# Designing a nanobody against an Enterobacterales immunity protein

The target is an immunity protein from Enterobacterales, or possibly one domain of it.

Target sequence: MINFKEMIERESVENILLYLAPLRSFPDIDNMFVRYKFEIIEKGLLYPAYANLLKGGMFIEDEKGHTRKGPNWKEPEFVTKKKYGIE

Starting nanobody, numbered sequentially along the chain: DVQLVESGGGSVQAGGSLRLSCAASGKTSNIKLLGWFRQAPGKEREGVAAGLRYSDVTYYADSVKGRFTVSLDNAENTVYLQMNSLKPEDTALYYCAAYELIRIRGASLRSKWYWGQGTQVTVSS

This is the structural model for those sequences.
Amino acid sequence: MINFKEMIERESVENILLYLAPLRSFPDIDNMFVRYKFEIIEKGLLYPAYANLLKGGMFIEDEKGHTRKGPNWKEPEFVTKKKYGIE
Amino acid sequence: DVQLVESGGGSVQAGGSLRLSCAASGKTSNIKLLGWFRQAPGKEREGVAAGLRYSDVTYYADSVKGRFTVSLDNAENTVYLQMNSLKPEDTALYYCAAYELIRIRGASLRSKWYWGQGTQVTVSS
Repeated sequence: MINFKEMIERESVENILLYLAPLRSFPDIDNMFVRYKFEIIEKGLLYPAYANLLKGGMFIEDEKGHTRKGPNWKEPEFVTKKKYGIE
Repeated sequence: DVQLVESGGGSVQAGGSLRLSCAASGKTSNIKLLGWFRQAPGKEREGVAAGLRYSDVTYYADSVKGRFTVSLDNAENTVYLQMNSLKPEDTALYYCAAYELIRIRGASLRSKWYWGQGTQVTVSS
């Protein structure tokens, strides 16, 4: 079982997005930050981080607006190391 | 295009209670979160409590957990803050806040906060 609380508290916004944005809708990720690290929502930091990753080619958006891995996407280290219960 | 009107502030002795209310009006369909921030003199504005609309997900600052309760009336677009066991440290200007998540240009999203004028809460020892 993935410990999203620990993950969101400990990892950078950018690395969390690299893991989650291809897997979950942006509103769902936003709700997770409300729950586990409200300061990111309070300071309006989530969408700008996403937009920068999109501009940098880490993500692409399909014709329905769903986020997919882009040509410059790289798996974050915490995923490769299977931290927080990631398999 | 969202208007926020706070009420319920005032002065109270330490240990007392106050209940704040805030009604949201205007283009509220994309408001996903309603809540409360506060700013004491010489300090940065800080989040106090917030709730997601149509959900049980809430946020509370550590300094207010167990003493303050946020609640939402989604039908009336209204958020409340029940403040119990008040301390002098809770003295601040309290702002109602609304968080909008907007879909623009295809599926792209943007976020925006709206703010009320604030209502003063003063707790004397």

All structures and effects on binding are computed, and none has been tested experimentally.

## CDR1 and CDR3 around target P27 and D30

Nanobody K32, in CDR1, forms a salt bridge with target D30 and a hydrogen bond with N31. What does K32->Y do?

Result: The swap is predicted to impair binding, so the starting design remains the parent, the best design so far. Tyrosine keeps the N31 bond, rests against target P27 and D30 and bonds to the P27 backbone. This apparently cannot offset losing the salt bridge and several contacts elsewhere.

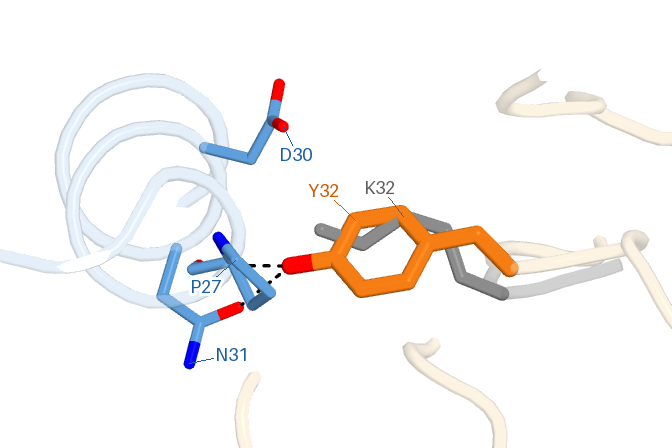
K32->Y beside target P27, D30 and N31, with the old side chain gray, the new one orange and target residues blue. Only one of the repeated predictions is pictured each time, with dashes for its possible hydrogen bonds; the text follows the consensus of the predictions, so the two can differ.

L109, in CDR3, lies against target F26, P27 and Y47, with a backbone hydrogen bond to Y47. How does L109->E fare?

Result: The variant is predicted to bind more weakly. Glutamate still reaches F26 and P27 but loses Y47, and a charge probably suits this hydrophobic patch poorly.

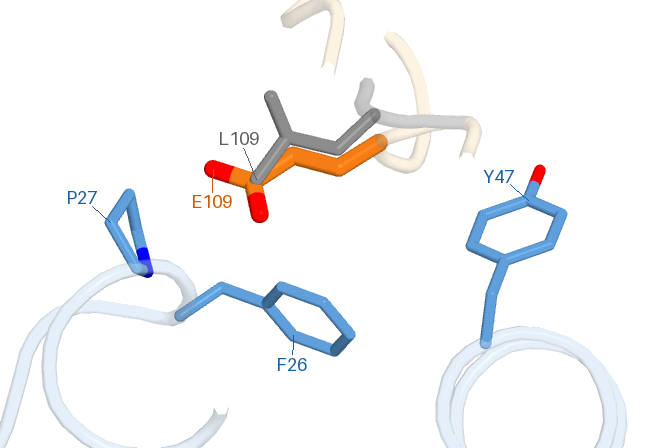
L109->E with target F26, P27 and Y47.

Y99, in CDR3, hydrogen-bonds to target D30 and leans on D30 and I41. What follows from Y99->F?

Result: The change is predicted to be strongly deleterious, and the complex can no longer be modelled reliably. Only the hydroxyl is removed, which suggests that D30 needs a polar partner here.

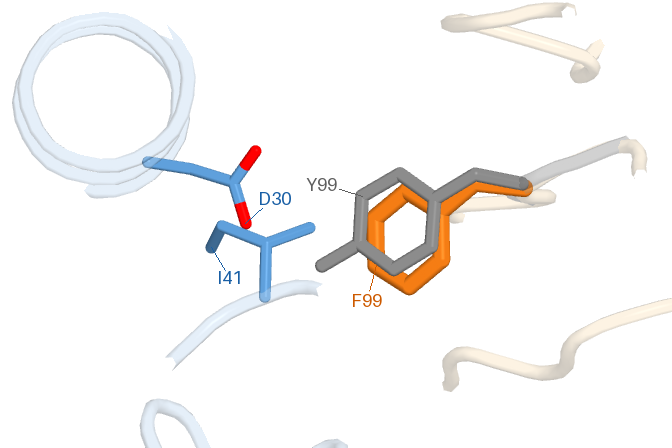
Y99->F, laid onto the parent's pose, with target D30 and I41.

L33, in CDR1, touches V34 and F38 on a target helix. What happens with L33->Y?

Result: Predicted binding is much weaker, with no trustworthy placement of the nanobody. The ring may be too bulky for the space leucine fills.

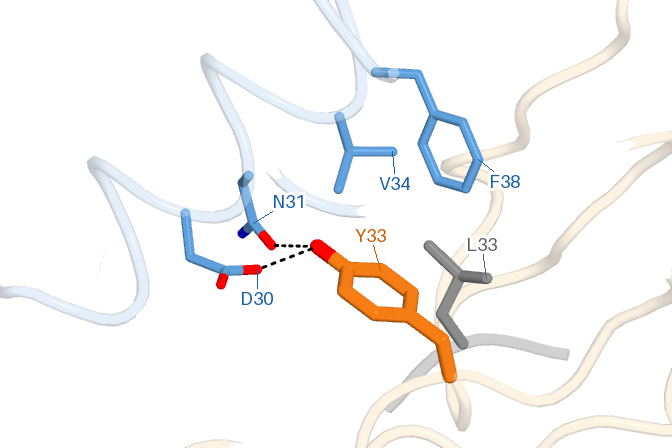
L33->Y with target D30, N31, V34 and F38.

The parent still has Y99 against target D30 and I41. What about Y99->R?

Result: This swap is predicted to be beneficial, and the variant becomes the parent. Arginine keeps the I41 contact and forms a salt bridge with D30, likely a better match for the carboxylate than a hydroxyl. Nanobody K32 loses its bonds to D30 and N31, so R99 seems to take over as D30's charged partner.

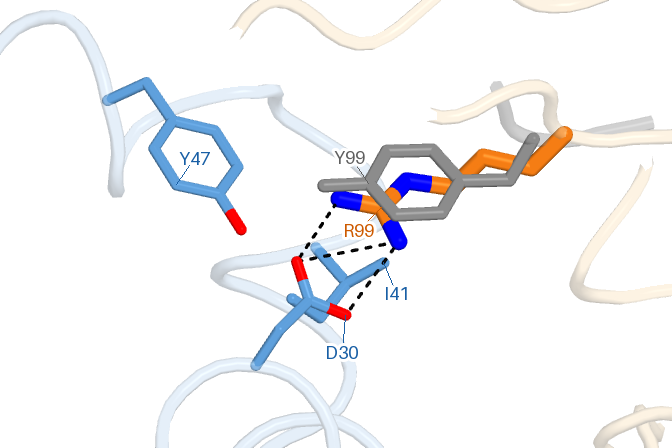
Y99->R with target D30, I41 and Y47.

## CDR2 and CDR3 along target D30 to I41

L52, in CDR2, sits against target N31 and V34. What is the effect of L52->M?

Result: It is predicted to be neutral and is not kept. Methionine holds V34 but not N31, hinting that this residue's contact with N31 is dispensable.

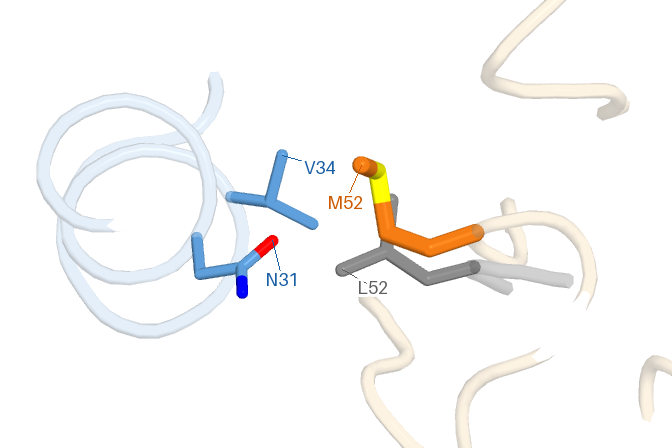
L52->M with target N31 and V34.

Y59, also in CDR2, lies against the ring of target F38. How does Y59->D compare?

Result: The swap is predicted to impair binding severely, leaving the binding mode uncertain. Aspartate probably cannot cover F38 as a ring does, and it brings negative charge toward an acidic surface.

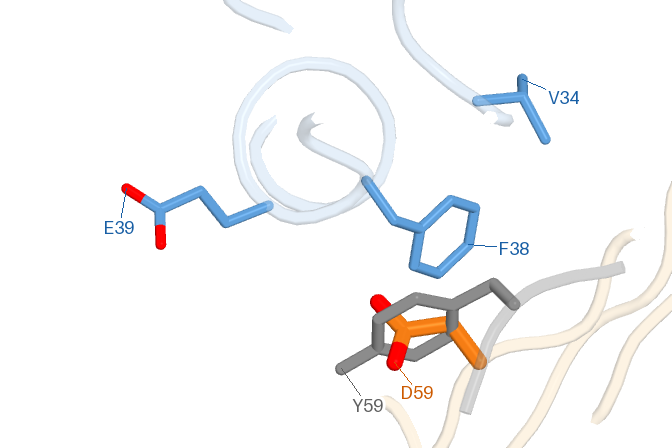
Y59->D with target V34, F38 and E39.

Nanobody R99 pairs with target D30 and touches I41. What does R99->K do?

Result: Predicted binding is far weaker, and no dependable complex emerges. Positive charge alone is evidently insufficient. Arginine and tyrosine both combine a flat group with a hydrogen-bond donor, which may be what this spot requires.

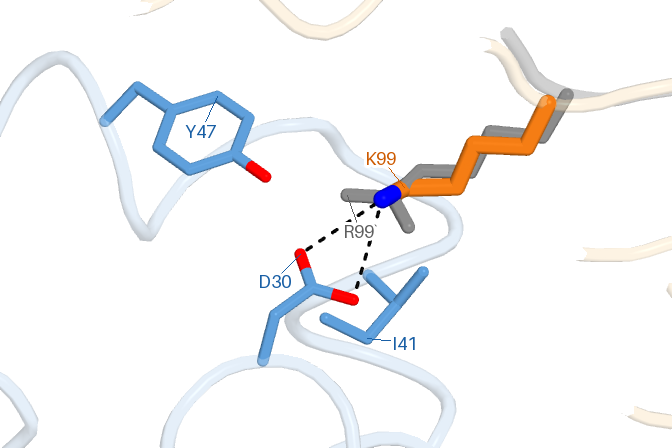
R99->K with target D30, I41 and Y47.

W113, in CDR3, rests on target I41. What comes of W113->Q?

Result: The swap is predicted to be highly deleterious, and the nanobody has no clear docking position. Glutamine likely lacks the broad nonpolar face needed to cover I41.

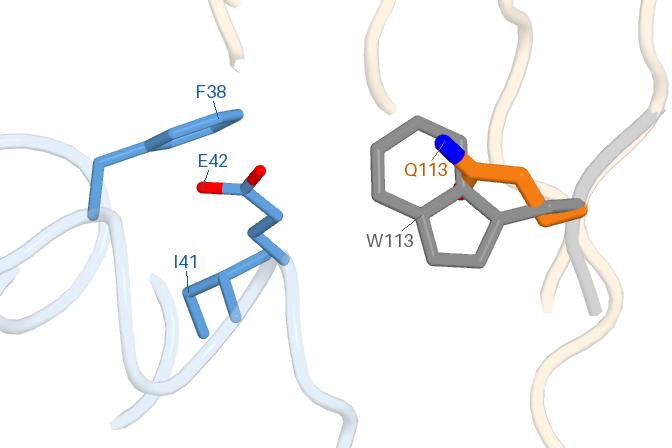
W113->Q, laid onto the parent's pose, with target F38, I41 and E42.

## The surface around target F38 and Y47

L101, in CDR3, only grazes target D30 and Y47. How does L101->I fare?

Result: The variant is predicted to bind more tightly and becomes the parent. Isoleucine makes the same faint contacts, while nanobody W113 gains a hydrogen bond to the backbone of target E42. The branched side chain may settle the loop, though its own contacts do not explain the gain.

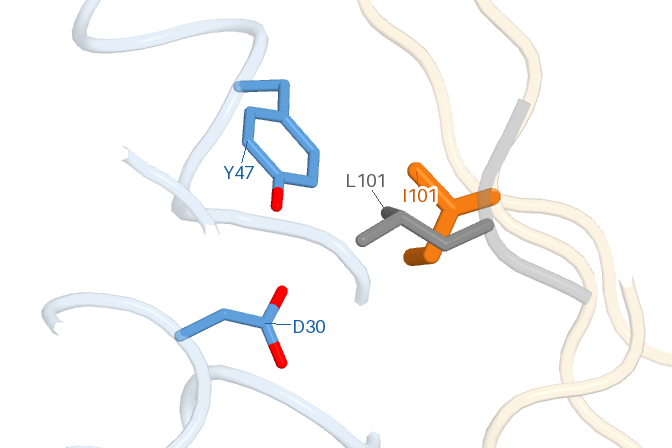
L101->I with target D30 and Y47.

With I101 now brushing target D30 and Y47, what does I101->E do?

Result: It is predicted to impair binding greatly. Glutamate just reaches target P27, and the interface shifts. Nanobody D56 gains a salt bridge with target R35, and I102 and I104 meet target F26, but R99, L109 and S111 lose target I41, F26 and Y47, respectively. Repulsion from D30 is a plausible cause.

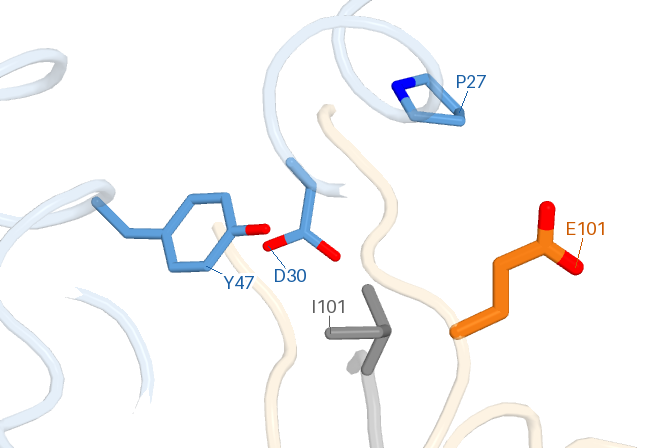
I101->E with target P27, D30 and Y47.

R99 still engages target D30 and I41. How does R99->K behave in the parent carrying I101?

Result: Again the variant is predicted to bind much more weakly, without a credible bound arrangement. The preference for arginine over lysine holds in both backgrounds.

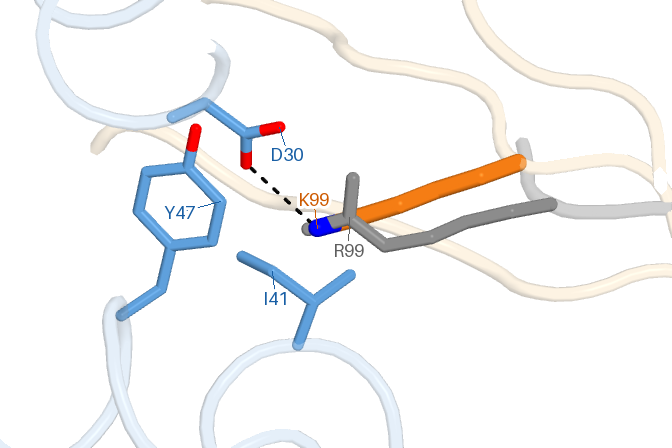
R99->K in the I101 parent, with target D30, I41 and Y47.

Y59 remains against target F38. What happens with Y59->I?

Result: A large loss of binding is predicted, and the complex is poorly defined. Since both aspartate and isoleucine fare badly, the position probably needs tyrosine's ring or reach, beyond simple hydrophobicity.

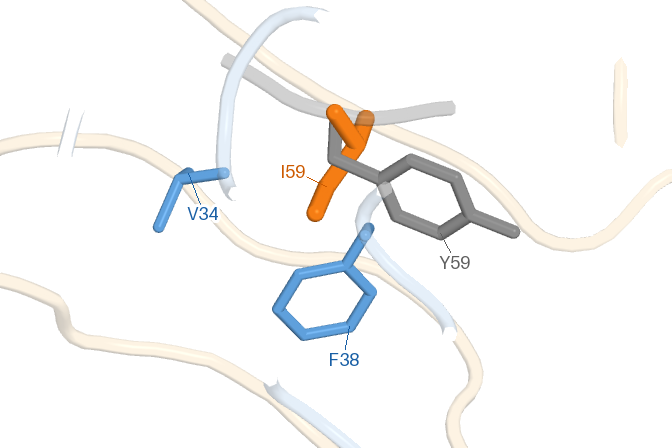
Y59->I with target V34 and F38.

R110, in CDR3, makes only glancing contact with target Y47. What is the effect of R110->D?

Result: The swap is predicted to be deleterious. Aspartate skims Y47 just as lightly, and nanobody A107 gains contact with target E61. The contacts do not account for the loss, though reversing a charge near an acidic site might.

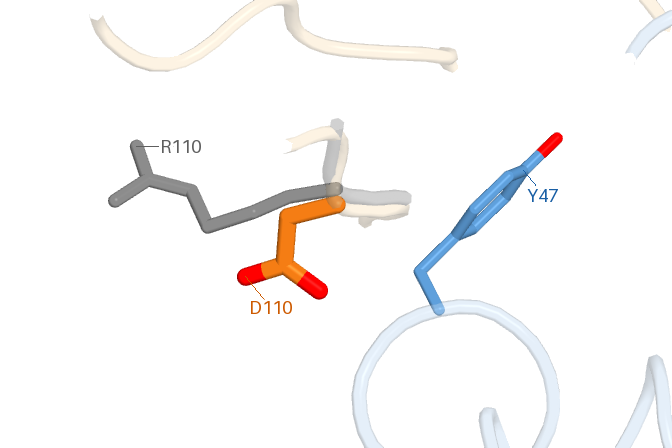
R110->D with target Y47.

## CDR1 and CDR2 beside target V34

T58, in CDR2, lies at the fringe of target V34 and R35. What does T58->V do?

Result: Predicted binding is essentially unchanged, and the parent stays. Valine makes no lasting contact with the target, so threonine's hydroxyl seems to contribute little.

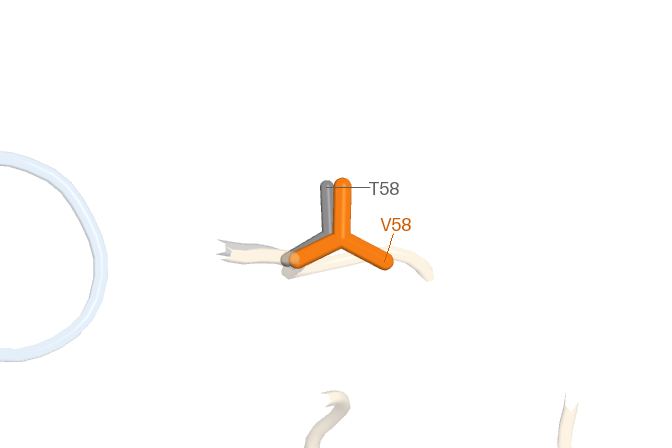
T58->V, with no target residue close enough to draw.

And T58->I, at that same position near target V34 and R35?

Result: This too is predicted to be neutral and is set aside. Isoleucine also fails to engage the target consistently, as expected of a peripheral position.

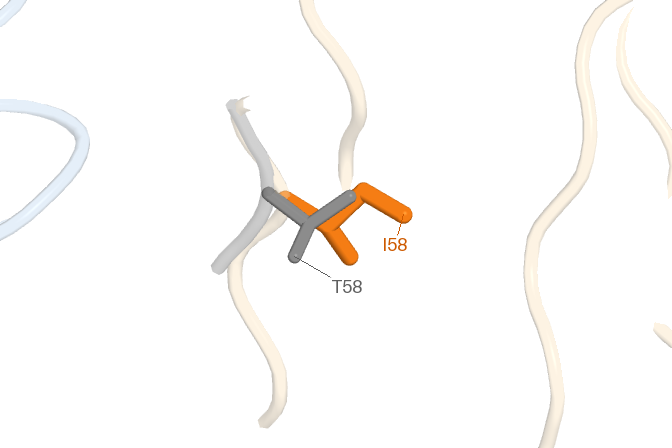
T58->I, with no target residue close enough to draw.

In the current parent, L33 touches target V34. What follows from L33->F?

Result: The variant is predicted to bind far more weakly. Phenylalanine trades V34 for target F38. Despite some new contacts elsewhere, nanobody A50 loses target F38, S111 loses target Y47, and W113 loses its bond to the target E42 backbone. As with tyrosine, the ring probably crowds the interface.

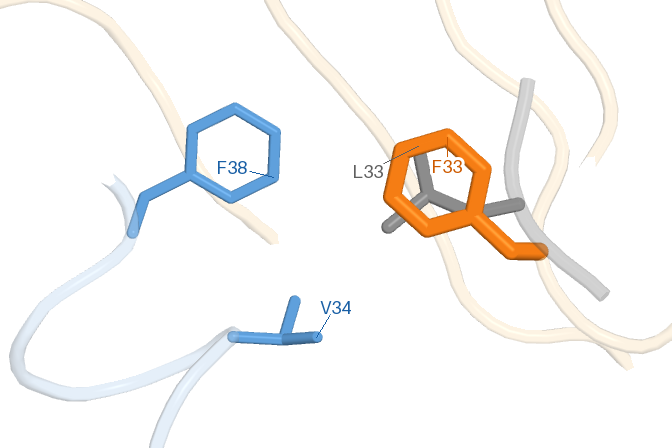
L33->F with target V34 and F38.

L52 still lies against target N31 and V34. How does L52->T compare?

Result: The swap is predicted to improve binding and is kept. Like methionine, threonine retains only V34, but here nanobody V57 reaches target N31, I101 settles against target Y47, and R103 forms a salt bridge with target E61. The shorter side chain may let the surrounding loops fit more closely.

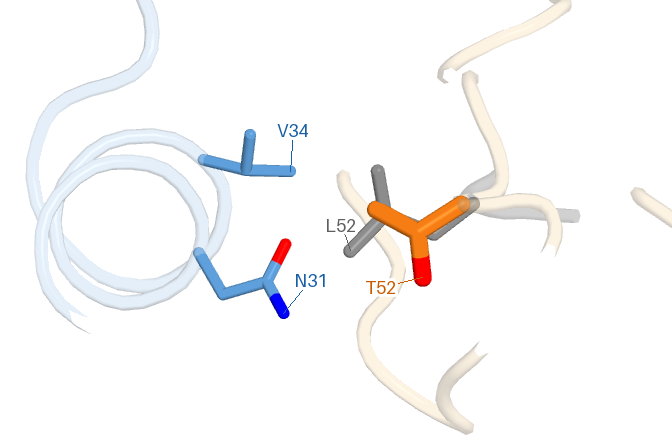
L52->T with target N31 and V34.

## The whole interface

The best design carries L52->T/Y99->R/L101->I. It is predicted to bind far more tightly than the starting nanobody, with a confidently modelled interface.

Final sequence: DVQLVESGGGSVQAGGSLRLSCAASGKTSNIKLLGWFRQAPGKEREGVAAGTRYSDVTYYADSVKGRFTVSLDNAENTVYLQMNSLKPEDTALYYCAAREIIRIRGASLRSKWYWGQGTQVTVSS

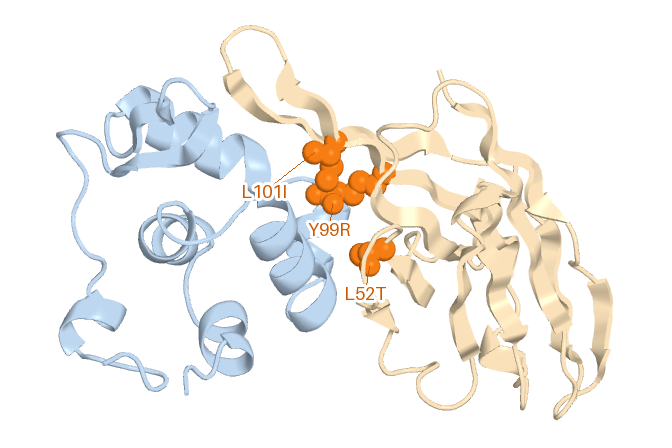
The final complex, with the target pale blue, the nanobody pale orange and side chains that differ from the start as orange spheres.

The predictions favor a binder that covers the target's hydrophobic residues and complements the acids beside them. Target D30 is best served by arginine at nanobody position 99, which also touches target I41. Target F38 favors tyrosine at 59, and target I41 and E42 favor tryptophan at 113, which bonds to their backbone. Target F26 and Y47 suit leucine at 109, with isoleucine at 101 also meeting Y47. Around target V34, modest size is preferred: leucine at 33 and threonine at 52.

Nanobody F37, A50, S55, V57, R103 and S111 add modelled contacts but were never varied, while position 58 tolerates valine or isoleucine. The predictions argue against aromatic rings at 32 and 33, lysine or phenylalanine at 99, isoleucine at 59, glutamine at 113, and acidic side chains at 59, 101, 109 and 110.